Interviewer: The target is a hotdog fold thioesterase from Deinococcus.

Target sequence: MTGEAAVKESIWFAPFTPEDVNDHHANTLAERLGIVATEVGPDYIVAQMPIDARTVQPYRMMHGGASAALAETLGSVGAMRTLNPQTHRCVGTELNISHLRPIAEGGVATGRAEPVHLGRRTQVWAIHVYDERGKQTSEARLTVFVLEQDARA

Starting minibinder: SNLSESERQEMIERLSREIAEAQALRKEAMERLAAKGGNDPVLEAAILALSKKIIALYQAKSRAKQ

Here is the predicted structure of the unmutated complex.
């Protein structure tokens, strides 16, 4: 029997799948860059981004801005999914990113987002980006403001 | 599209199974690479190929639902 200790409590407002994320990204920047969510854990999300003509800089390495778009996307999805969409929304207010290693054209970047702080008004998410060998290529933090009770419906 | 609803649903289910299989193979390859200290060109190539396959499968699944 698999024990309860193998199941980590979820931070999510409601369960969701990588497919739910990908469907929501239709006709957005994430889709145009080829960003695809591939895993949702109890407290993290993973996505991949191909390194091709859409995402390279002129010397045919992953563009730092594309890596930043991957990080922003992951952190934003994470933050929203912890909140009741009927009563809350959020906005990313700051992304800090350091680019550590390149990924050449033909590769794939894998990003993983996990929370650092899930406050009532502010969330901070860590995003780590890796190459196909599992070596870290970017380190990012996204700060998100949480907005309660919105009459915009 | 020209697919019946039944044919579309079967394609979506087939793609879901292929995604799950590719994900499991990629996870296994990543674990083997880590156990070897992270420097095995054959495993690196396999992981890359599986990553590309997974991306393509998710994109195909998304298109089938639209």
């Amino acid at each position: 029997m698999t024990g309860e200790a193998a199941v980590k409590e979820s931070i999510w407002f409601a369960p969701f799948t990588p497919e739910d994320v990908n469907d929501h990204h239709a006709n957005t920047l994430a889709e145009r860059l080829g960003i695809v969510a591939t895993e949702v854990g109890p407290d993290y999300i993973v996505a991949q981004m191909p390194i091709d003509a859409r995402t390279v800089q002129p010397y045919r390495m992953m563009h730092g801005g594309a890596s930043a778009a991957l990080a922003e996307t992951l952190g934003s999805v994470g933050a929203m999914r912890t909140l009741n969409p009927q009563t809350h929304r959020c906005v990313g207010t700051e992304l800090n990113i350091s680019h550590l290693r390149p990924i050449a054209e033909g590769g794939v970047a894998t990003g993983r987002a996990e929370p650092v702080h899930l406050g009532r008004r502010t969330q901070v998410w860590a995003i780590h980006v890796y190459d196909e060998r599992g070596k870290q290529t970017s380190e990012a933090r996204l700060t998100v403001f949480v907005l309660e009770q919105d009459a915009r419906a | 599209s020209n697919l019946s609803e039944s044919e579309r649903q079967e394609m979506i289910e087939r793609l879901s199974r292929e995604i799950a299989e590719a994900q499991a193979l990629r996870k296994e390859a990543m674990e083997r690479l880590a156990a070897k200290g992270g420097n095995d060109p054959v495993l690196e190539a396999a992981i890359l190929a599986l990553s590309k396959k997974i991306i393509a499968l998710y994109q195909a699944k998304s298109r089938a639902k639209q």

Designer: All structures and effects on binding here are computed, not measured.

Interviewer: What do I55Y and S62Q do? In the binder's second helix, Ile55 rests on target Gln48 and Val108, while Ser62 grazes target Asp23.

Designer: Predicted binding is far weaker. No reliable pose emerges, perhaps because tyrosine is too bulky against those strands.

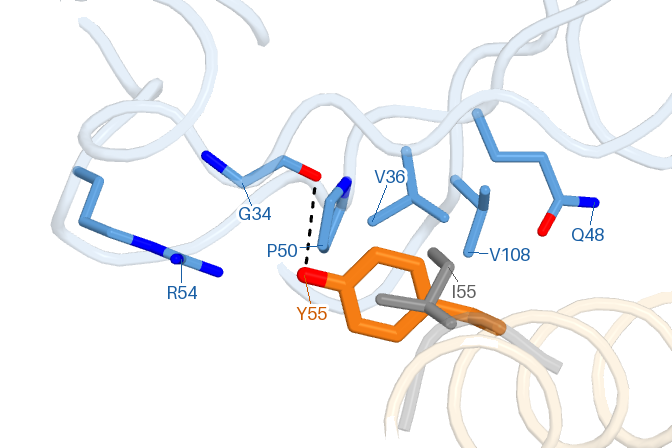
I55Y near target Val36, Gln48 and Val108, with old side chains gray, new ones orange and target residues blue. These views use one predicted model apiece and draw its polar contacts as dashes; the discussion ignores those that don't recur across predictions.

Interviewer: And R26Q with G38Y? First-helix Arg26 hydrogen-bonds to target Thr110, and the binder's loop residue Gly38 brushes target Arg133 and Lys135.

Designer: Computed binding goes down. Gln26 finds no steady partner and Tyr38 only skims Arg133. Losing the Thr110 bond, and binder Ser51's bond to target Gln48, may contribute.

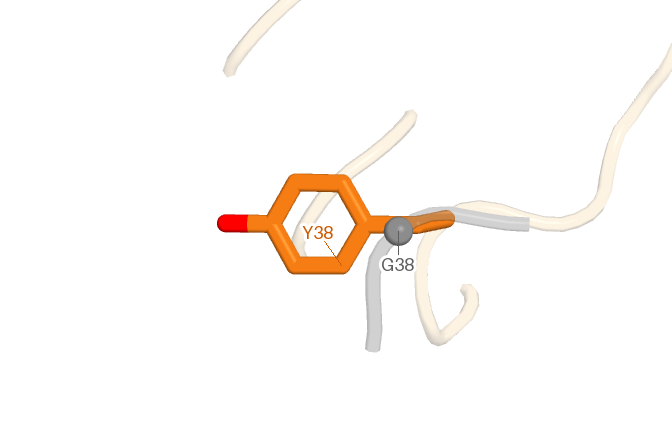
G38Y, with no target residue close enough to draw.

Interviewer: What about Q23K and S51L? Gln23 hydrogen-bonds to the target's Thr38 backbone; Ser51 bonds to its Gln48 and touches Val108.

Designer: Predicted binding is stronger, and this variant becomes the template. Lys23 keeps the backbone bond, while Leu51 lies against Gln48 and Val108. Better nonpolar coverage of the strands could outweigh the lost serine bond, though either change may be responsible.

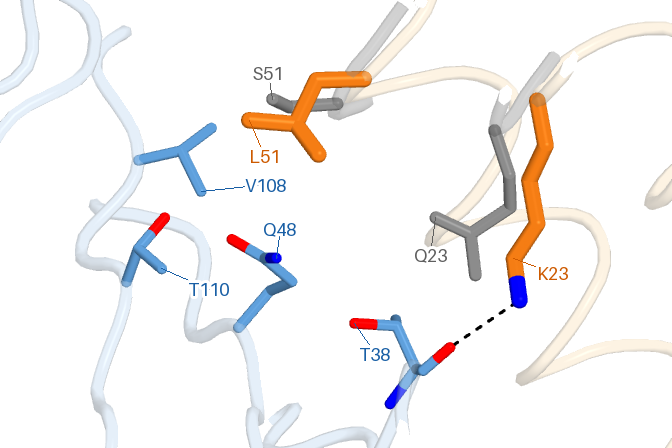
S51L and Q23K with target Thr38, Gln48, Val108 and Thr110.

Interviewer: Take L48Y, K52M and K65N. Leu48 touches target Val108 and Glu132, Lys52 meets Val108 and bonds to the Gly106 backbone, and Lys65 pairs with target Asp23.

Designer: Together they are expected to hurt badly. Tyr48 takes over bonding to Gly106 but leaves Val108, Met52 only packs, and neutral Asn65 cannot form the salt bridge. One replacement bond apparently cannot cover the losses.

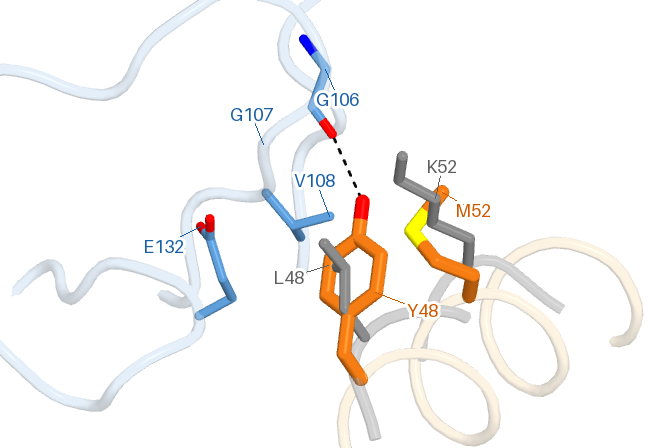
L48Y and K52M beside target Gly106, Val108 and Glu132.

Interviewer: How do L51Y, I55L and S62Y fare? Leu51 and Ile55 share target Gln48 and Val108, Ile55 also reaches Val36 and Pro50, and Ser62 grazes target Asn22 and Asp23.

Designer: Computed binding drops steeply, leaving no trustworthy pose. The strand surface may be selective about shape as well as hydrophobicity.

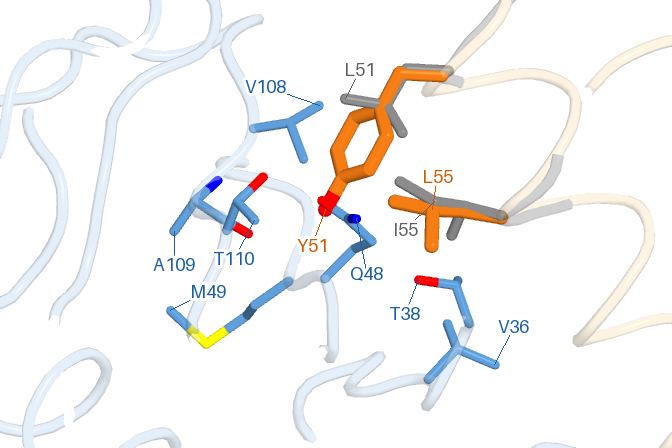
L51Y and I55L overlaid on the template's pose, near target Val36, Gln48 and Val108.

Interviewer: Consider L48K, Y58Q and S62V. Leu48 sits on target Val108 and Glu132, and Ser62 is barely engaged. Tyr58 covers target Pro18, Glu19, Val36 and Thr38, bonding to Thr38's backbone.

Designer: The set is predicted to be very harmful. Its placement is uncertain, but replacing both leucine and a ring with polar chains plausibly removes too much packing.

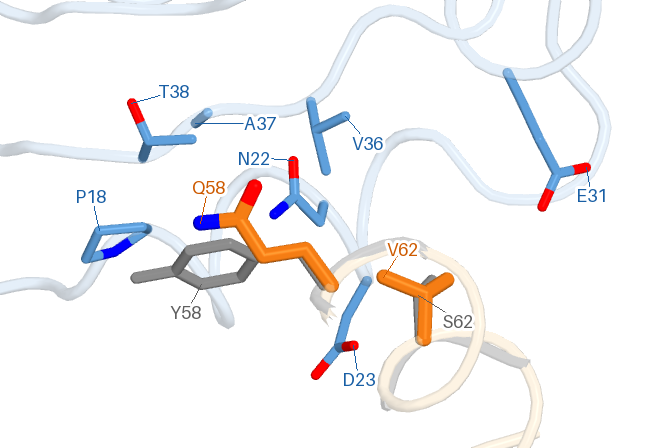
Y58Q and S62V overlaid on the template's pose, near target Pro18, Asn22 and Thr38.

Interviewer: What if L48H, I55W and Y58L change three residues lying on the target's strands?

Designer: Predicted binding weakens sharply, and the binder moves. His48 bonds to the target's Leu118 and Arg120 backbones, Trp55 lies by its Ile11 and Pro115, and Leu58 by Pro42. The reshaped face probably no longer fits the original site.

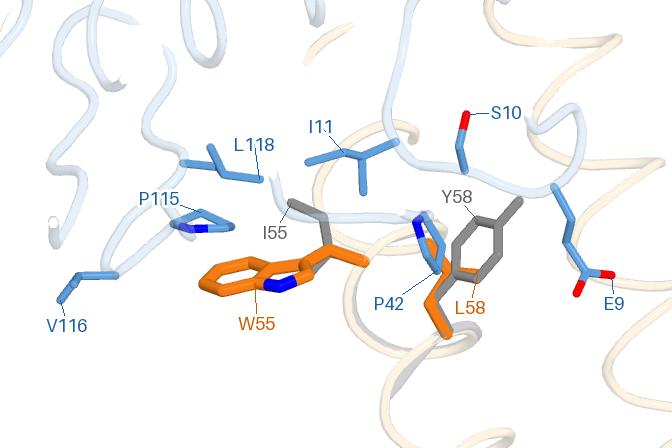
I55W and Y58L, with the template overlaid, near target Ile11, Pro42 and Pro115.

Interviewer: And L51W with K61R? Leu51 covers target Gln48 and Val108; Lys61 forms a salt bridge with target Glu19.

Designer: Computed binding falls a long way, without a dependable pose. Arginine preserves the charge, so I suspect tryptophan's bulk, but cannot separate the two.

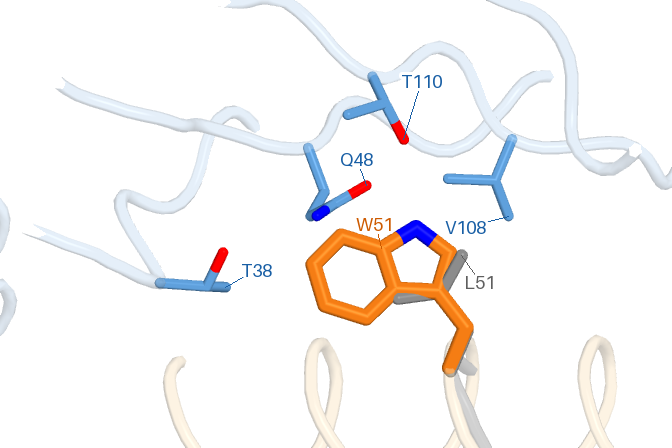
L51W overlaid on the template's pose, near target Gln48, Val108 and Thr110.

Interviewer: What about A29V in the first helix and N39D in the loop? Neither original residue steadily touches the target.

Designer: They are predicted to be harmless, with no clear gain, so the template stays. Both remain out of contact, which likely explains it, although binder Glu44 gains a salt bridge to target Arg133.

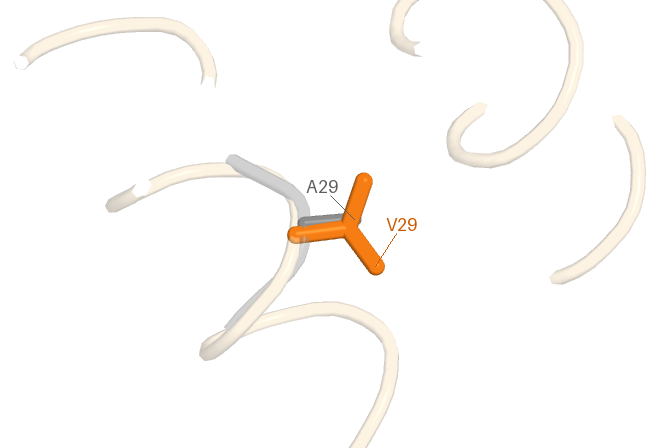
A29V, with no target residue close enough to draw.

Interviewer: How about Q59F with K61R? Gln59 bonds to the target's Gly34 backbone and touches Val36, while Lys61 pairs with its Glu19.

Designer: They are expected to hurt greatly, and no convincing pose appears. Phenylalanine may suit this partly polar spot poorly, though Arg61 could also be responsible.

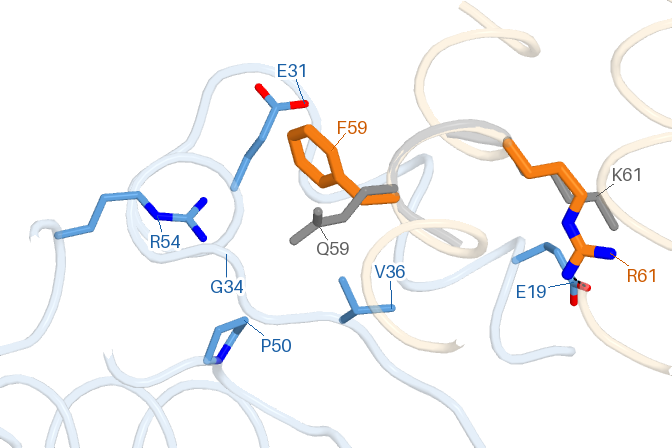
Q59F and K61R near target Glu19, Gly34 and Val36.

Interviewer: Then L51V and K65P? Leu51 lies on target Gln48 and Val108, and Lys65 pairs with target Asp23.

Designer: Predicted binding is weaker. Val51 keeps both partners but offers less surface. Pro65 loses the salt bridge and may disturb the helix end.

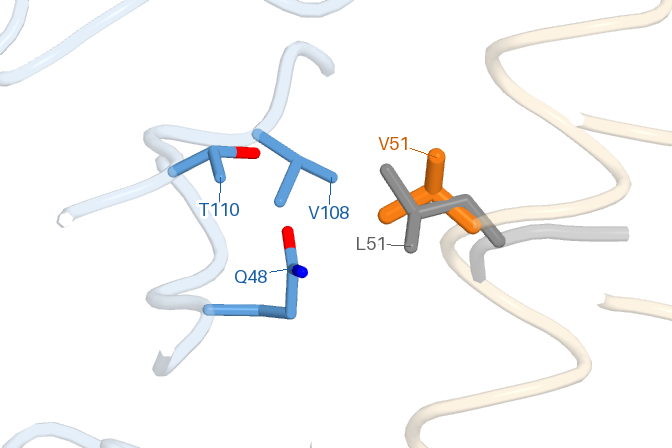
L51V with target Gln48, Val108 and Thr110.

Interviewer: What happens with Y58F and Q59T? The old residues bond to the target's backbone at Thr38 and Gly34, respectively.

Designer: Computed binding goes down sharply. Phe58 retains the ring's packing partners, and Thr59 just brushes target Val36. Both hydrogen bonds vanish, suggesting that packing alone is insufficient here.

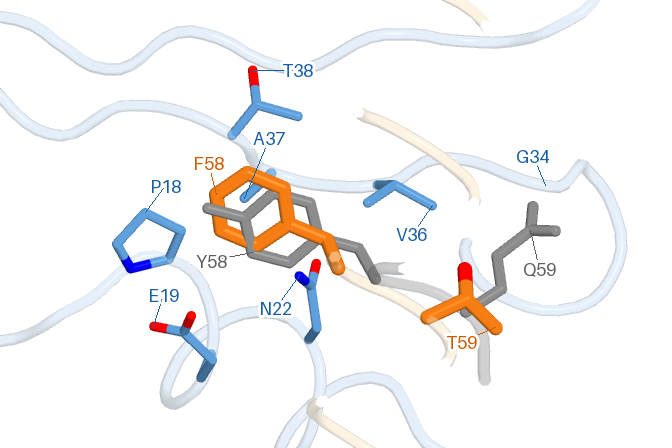
Y58F and Q59T near target Pro18, Gly34, Val36 and Thr38.

Interviewer: And Y58E with Q59W, replacing those same two backbone-bonding residues?

Designer: Predicted binding is much weaker, in a different pose. Glu58 ends up near target Asp20, a like charge, and Trp59 on target Phe13. Losing the ring and both bonds probably unseats the helix.

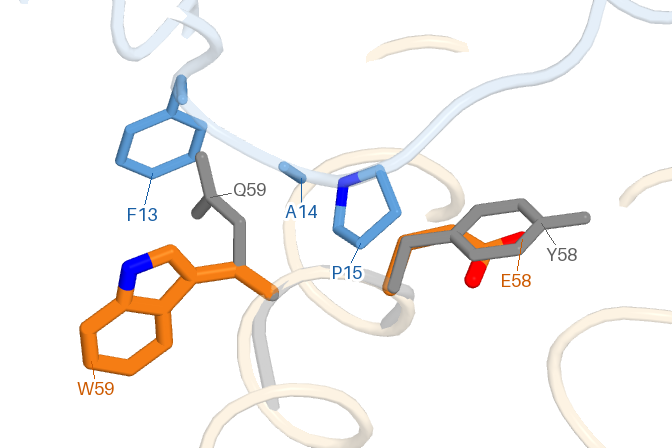
Y58E and Q59W, with the template overlaid, near target Phe13, Ala14 and Pro15.

Interviewer: Take E44D, Q59E and S62R. Glu44 has no steady partner, Gln59 contacts target Gly34 and Val36, and Ser62 skims target Asn22 and Asp23.

Designer: These are expected to help, and all three enter the template. Asp44 pairs with target Arg133; Glu59 keeps Val36 but loses the Gly34 bond. Arg62 bonds to the target's Asn22 backbone, lies along Asp23 and Ala26, and forms a salt bridge with Glu31. A long cation plausibly suits this acidic patch, though its contribution is not isolated.

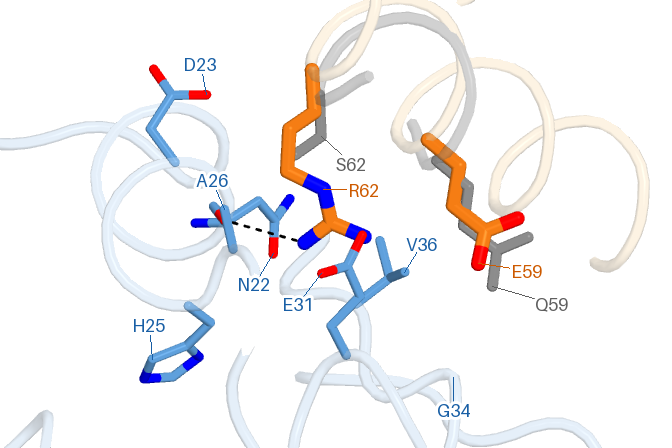
S62R and Q59E near target Asn22, Asp23, Glu31 and Val36.

Interviewer: What of K23Q and E59M? Lys23 bonds to the target's Thr38 backbone, and Glu59 touches its Val36.

Designer: Computed binding drops heavily. Gln23 and Met59 keep those same contacts, so the contacts do not explain it.

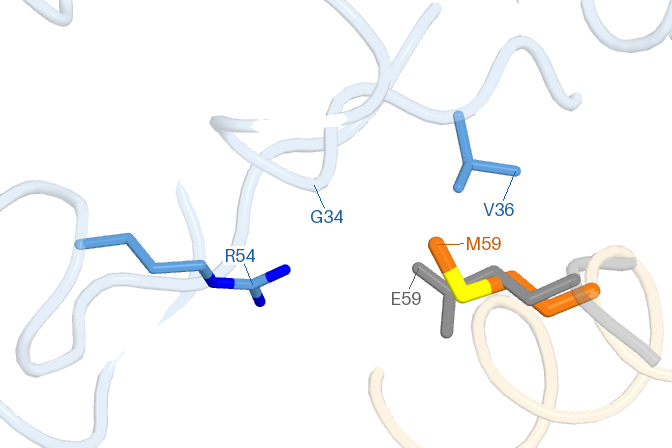
E59M near target Gly34, Val36 and Arg54.

Interviewer: And K52L with E59Q? Lys52 bonds to the target's Gly106 backbone and touches Val108; Glu59 rests on its Val36.

Designer: The pair is predicted to be harmful. Gln59 regains the Gly34 bond but leaves Val36. Leu52 keeps Val108 yet cannot bond to Gly106, and binder Leu48 slips off Val108. Those losses may outweigh the restored bond.

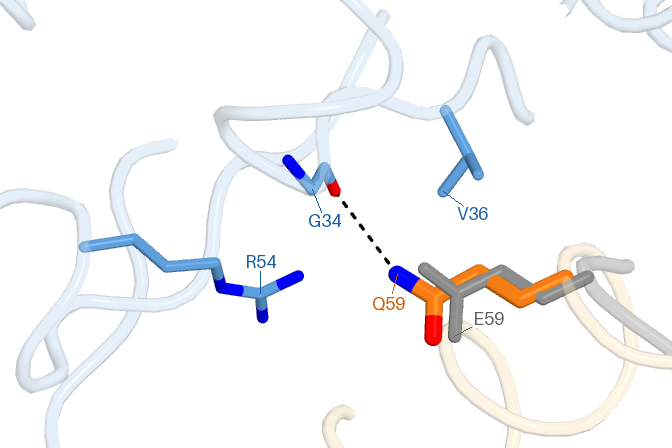
E59Q near target Gly34, Val36 and Arg54.

Interviewer: How do S6G, M30K and D44E compare? First-helix Ser6 and Met30 lack steady target contacts, while Asp44 pairs with target Arg133.

Designer: Predicted binding is essentially unchanged, and the template stands. Gly6 and Lys30 stay unengaged, and Glu44 keeps the salt bridge, so either acid seems to serve.

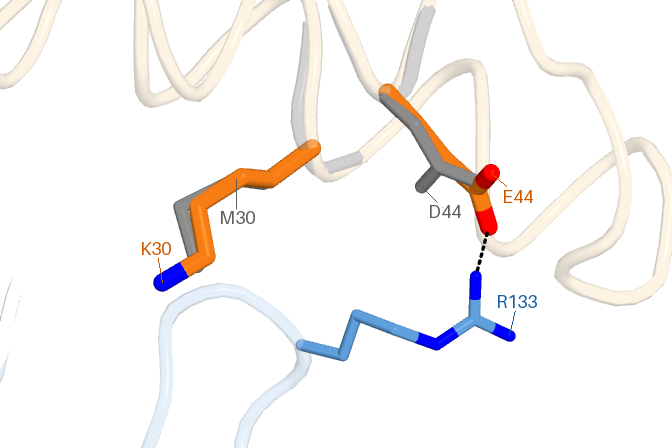
D44E and M30K, with target Arg133.

Interviewer: What about Y58L, K61R and K65H? Tyr58 packs and bonds around target Thr38, while the lysines pair with target Glu19 and Asp23.

Designer: Computed binding plunges, and no credible pose remains. Leucine lacks the ring and hydroxyl, and histidine is mostly uncharged, so several attachments may weaken together.

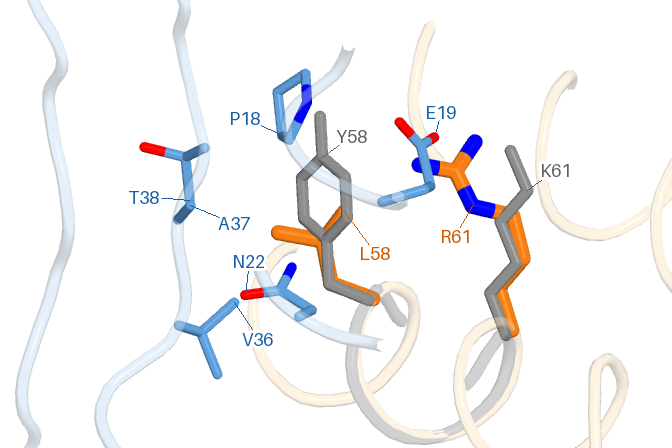
Y58L and K61R overlaid on the template's pose, near target Pro18, Glu19 and Thr38.

Interviewer: Which design comes out best?

Designer: The one carrying Q23K, E44D, S51L, Q59E and S62R. Its modelled interface is confident, and predicted binding is far stronger than at the start.

Final sequence: SNLSESERQEMIERLSREIAEAKALRKEAMERLAAKGGNDPVLDAAILALLKKIIALYEAKRRAKQ

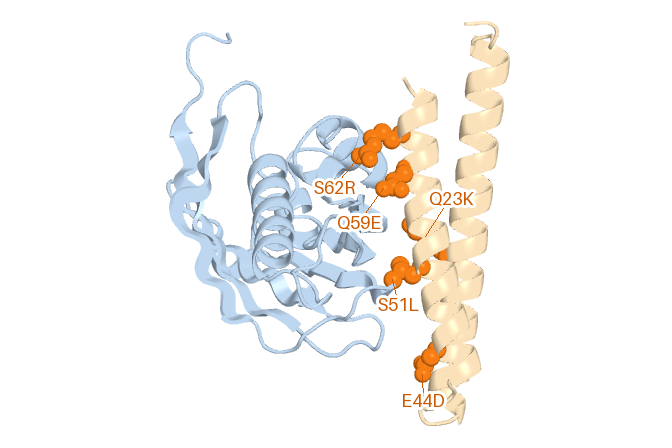
The final complex, with the target pale blue, the binder pale orange and changed side chains as orange spheres.

Interviewer: What does this target want from a binder?

Designer: The predictions favor a helix laying aliphatic Leu48, Leu51 and Ile55 across the target's Val36, Gln48 and Val108, with Tyr58 supplying a ring and a hydrogen bond at target Thr38. Around these, they favor binder Lys23 and Lys52 bonding to the target's backbone, Glu59 beside its Val36, and an acid at binder position 44 facing Arg133. Positive Lys61, Arg62 and Lys65 match the target's Glu19, Glu31 and Asp23.

They disfavor variants with aromatics at binder positions 48, 51, 55 or 59, replacements for Tyr58, or loss of the lysines at 52, 61 and 65. Since changes always come in groups, these individual preferences remain inferences.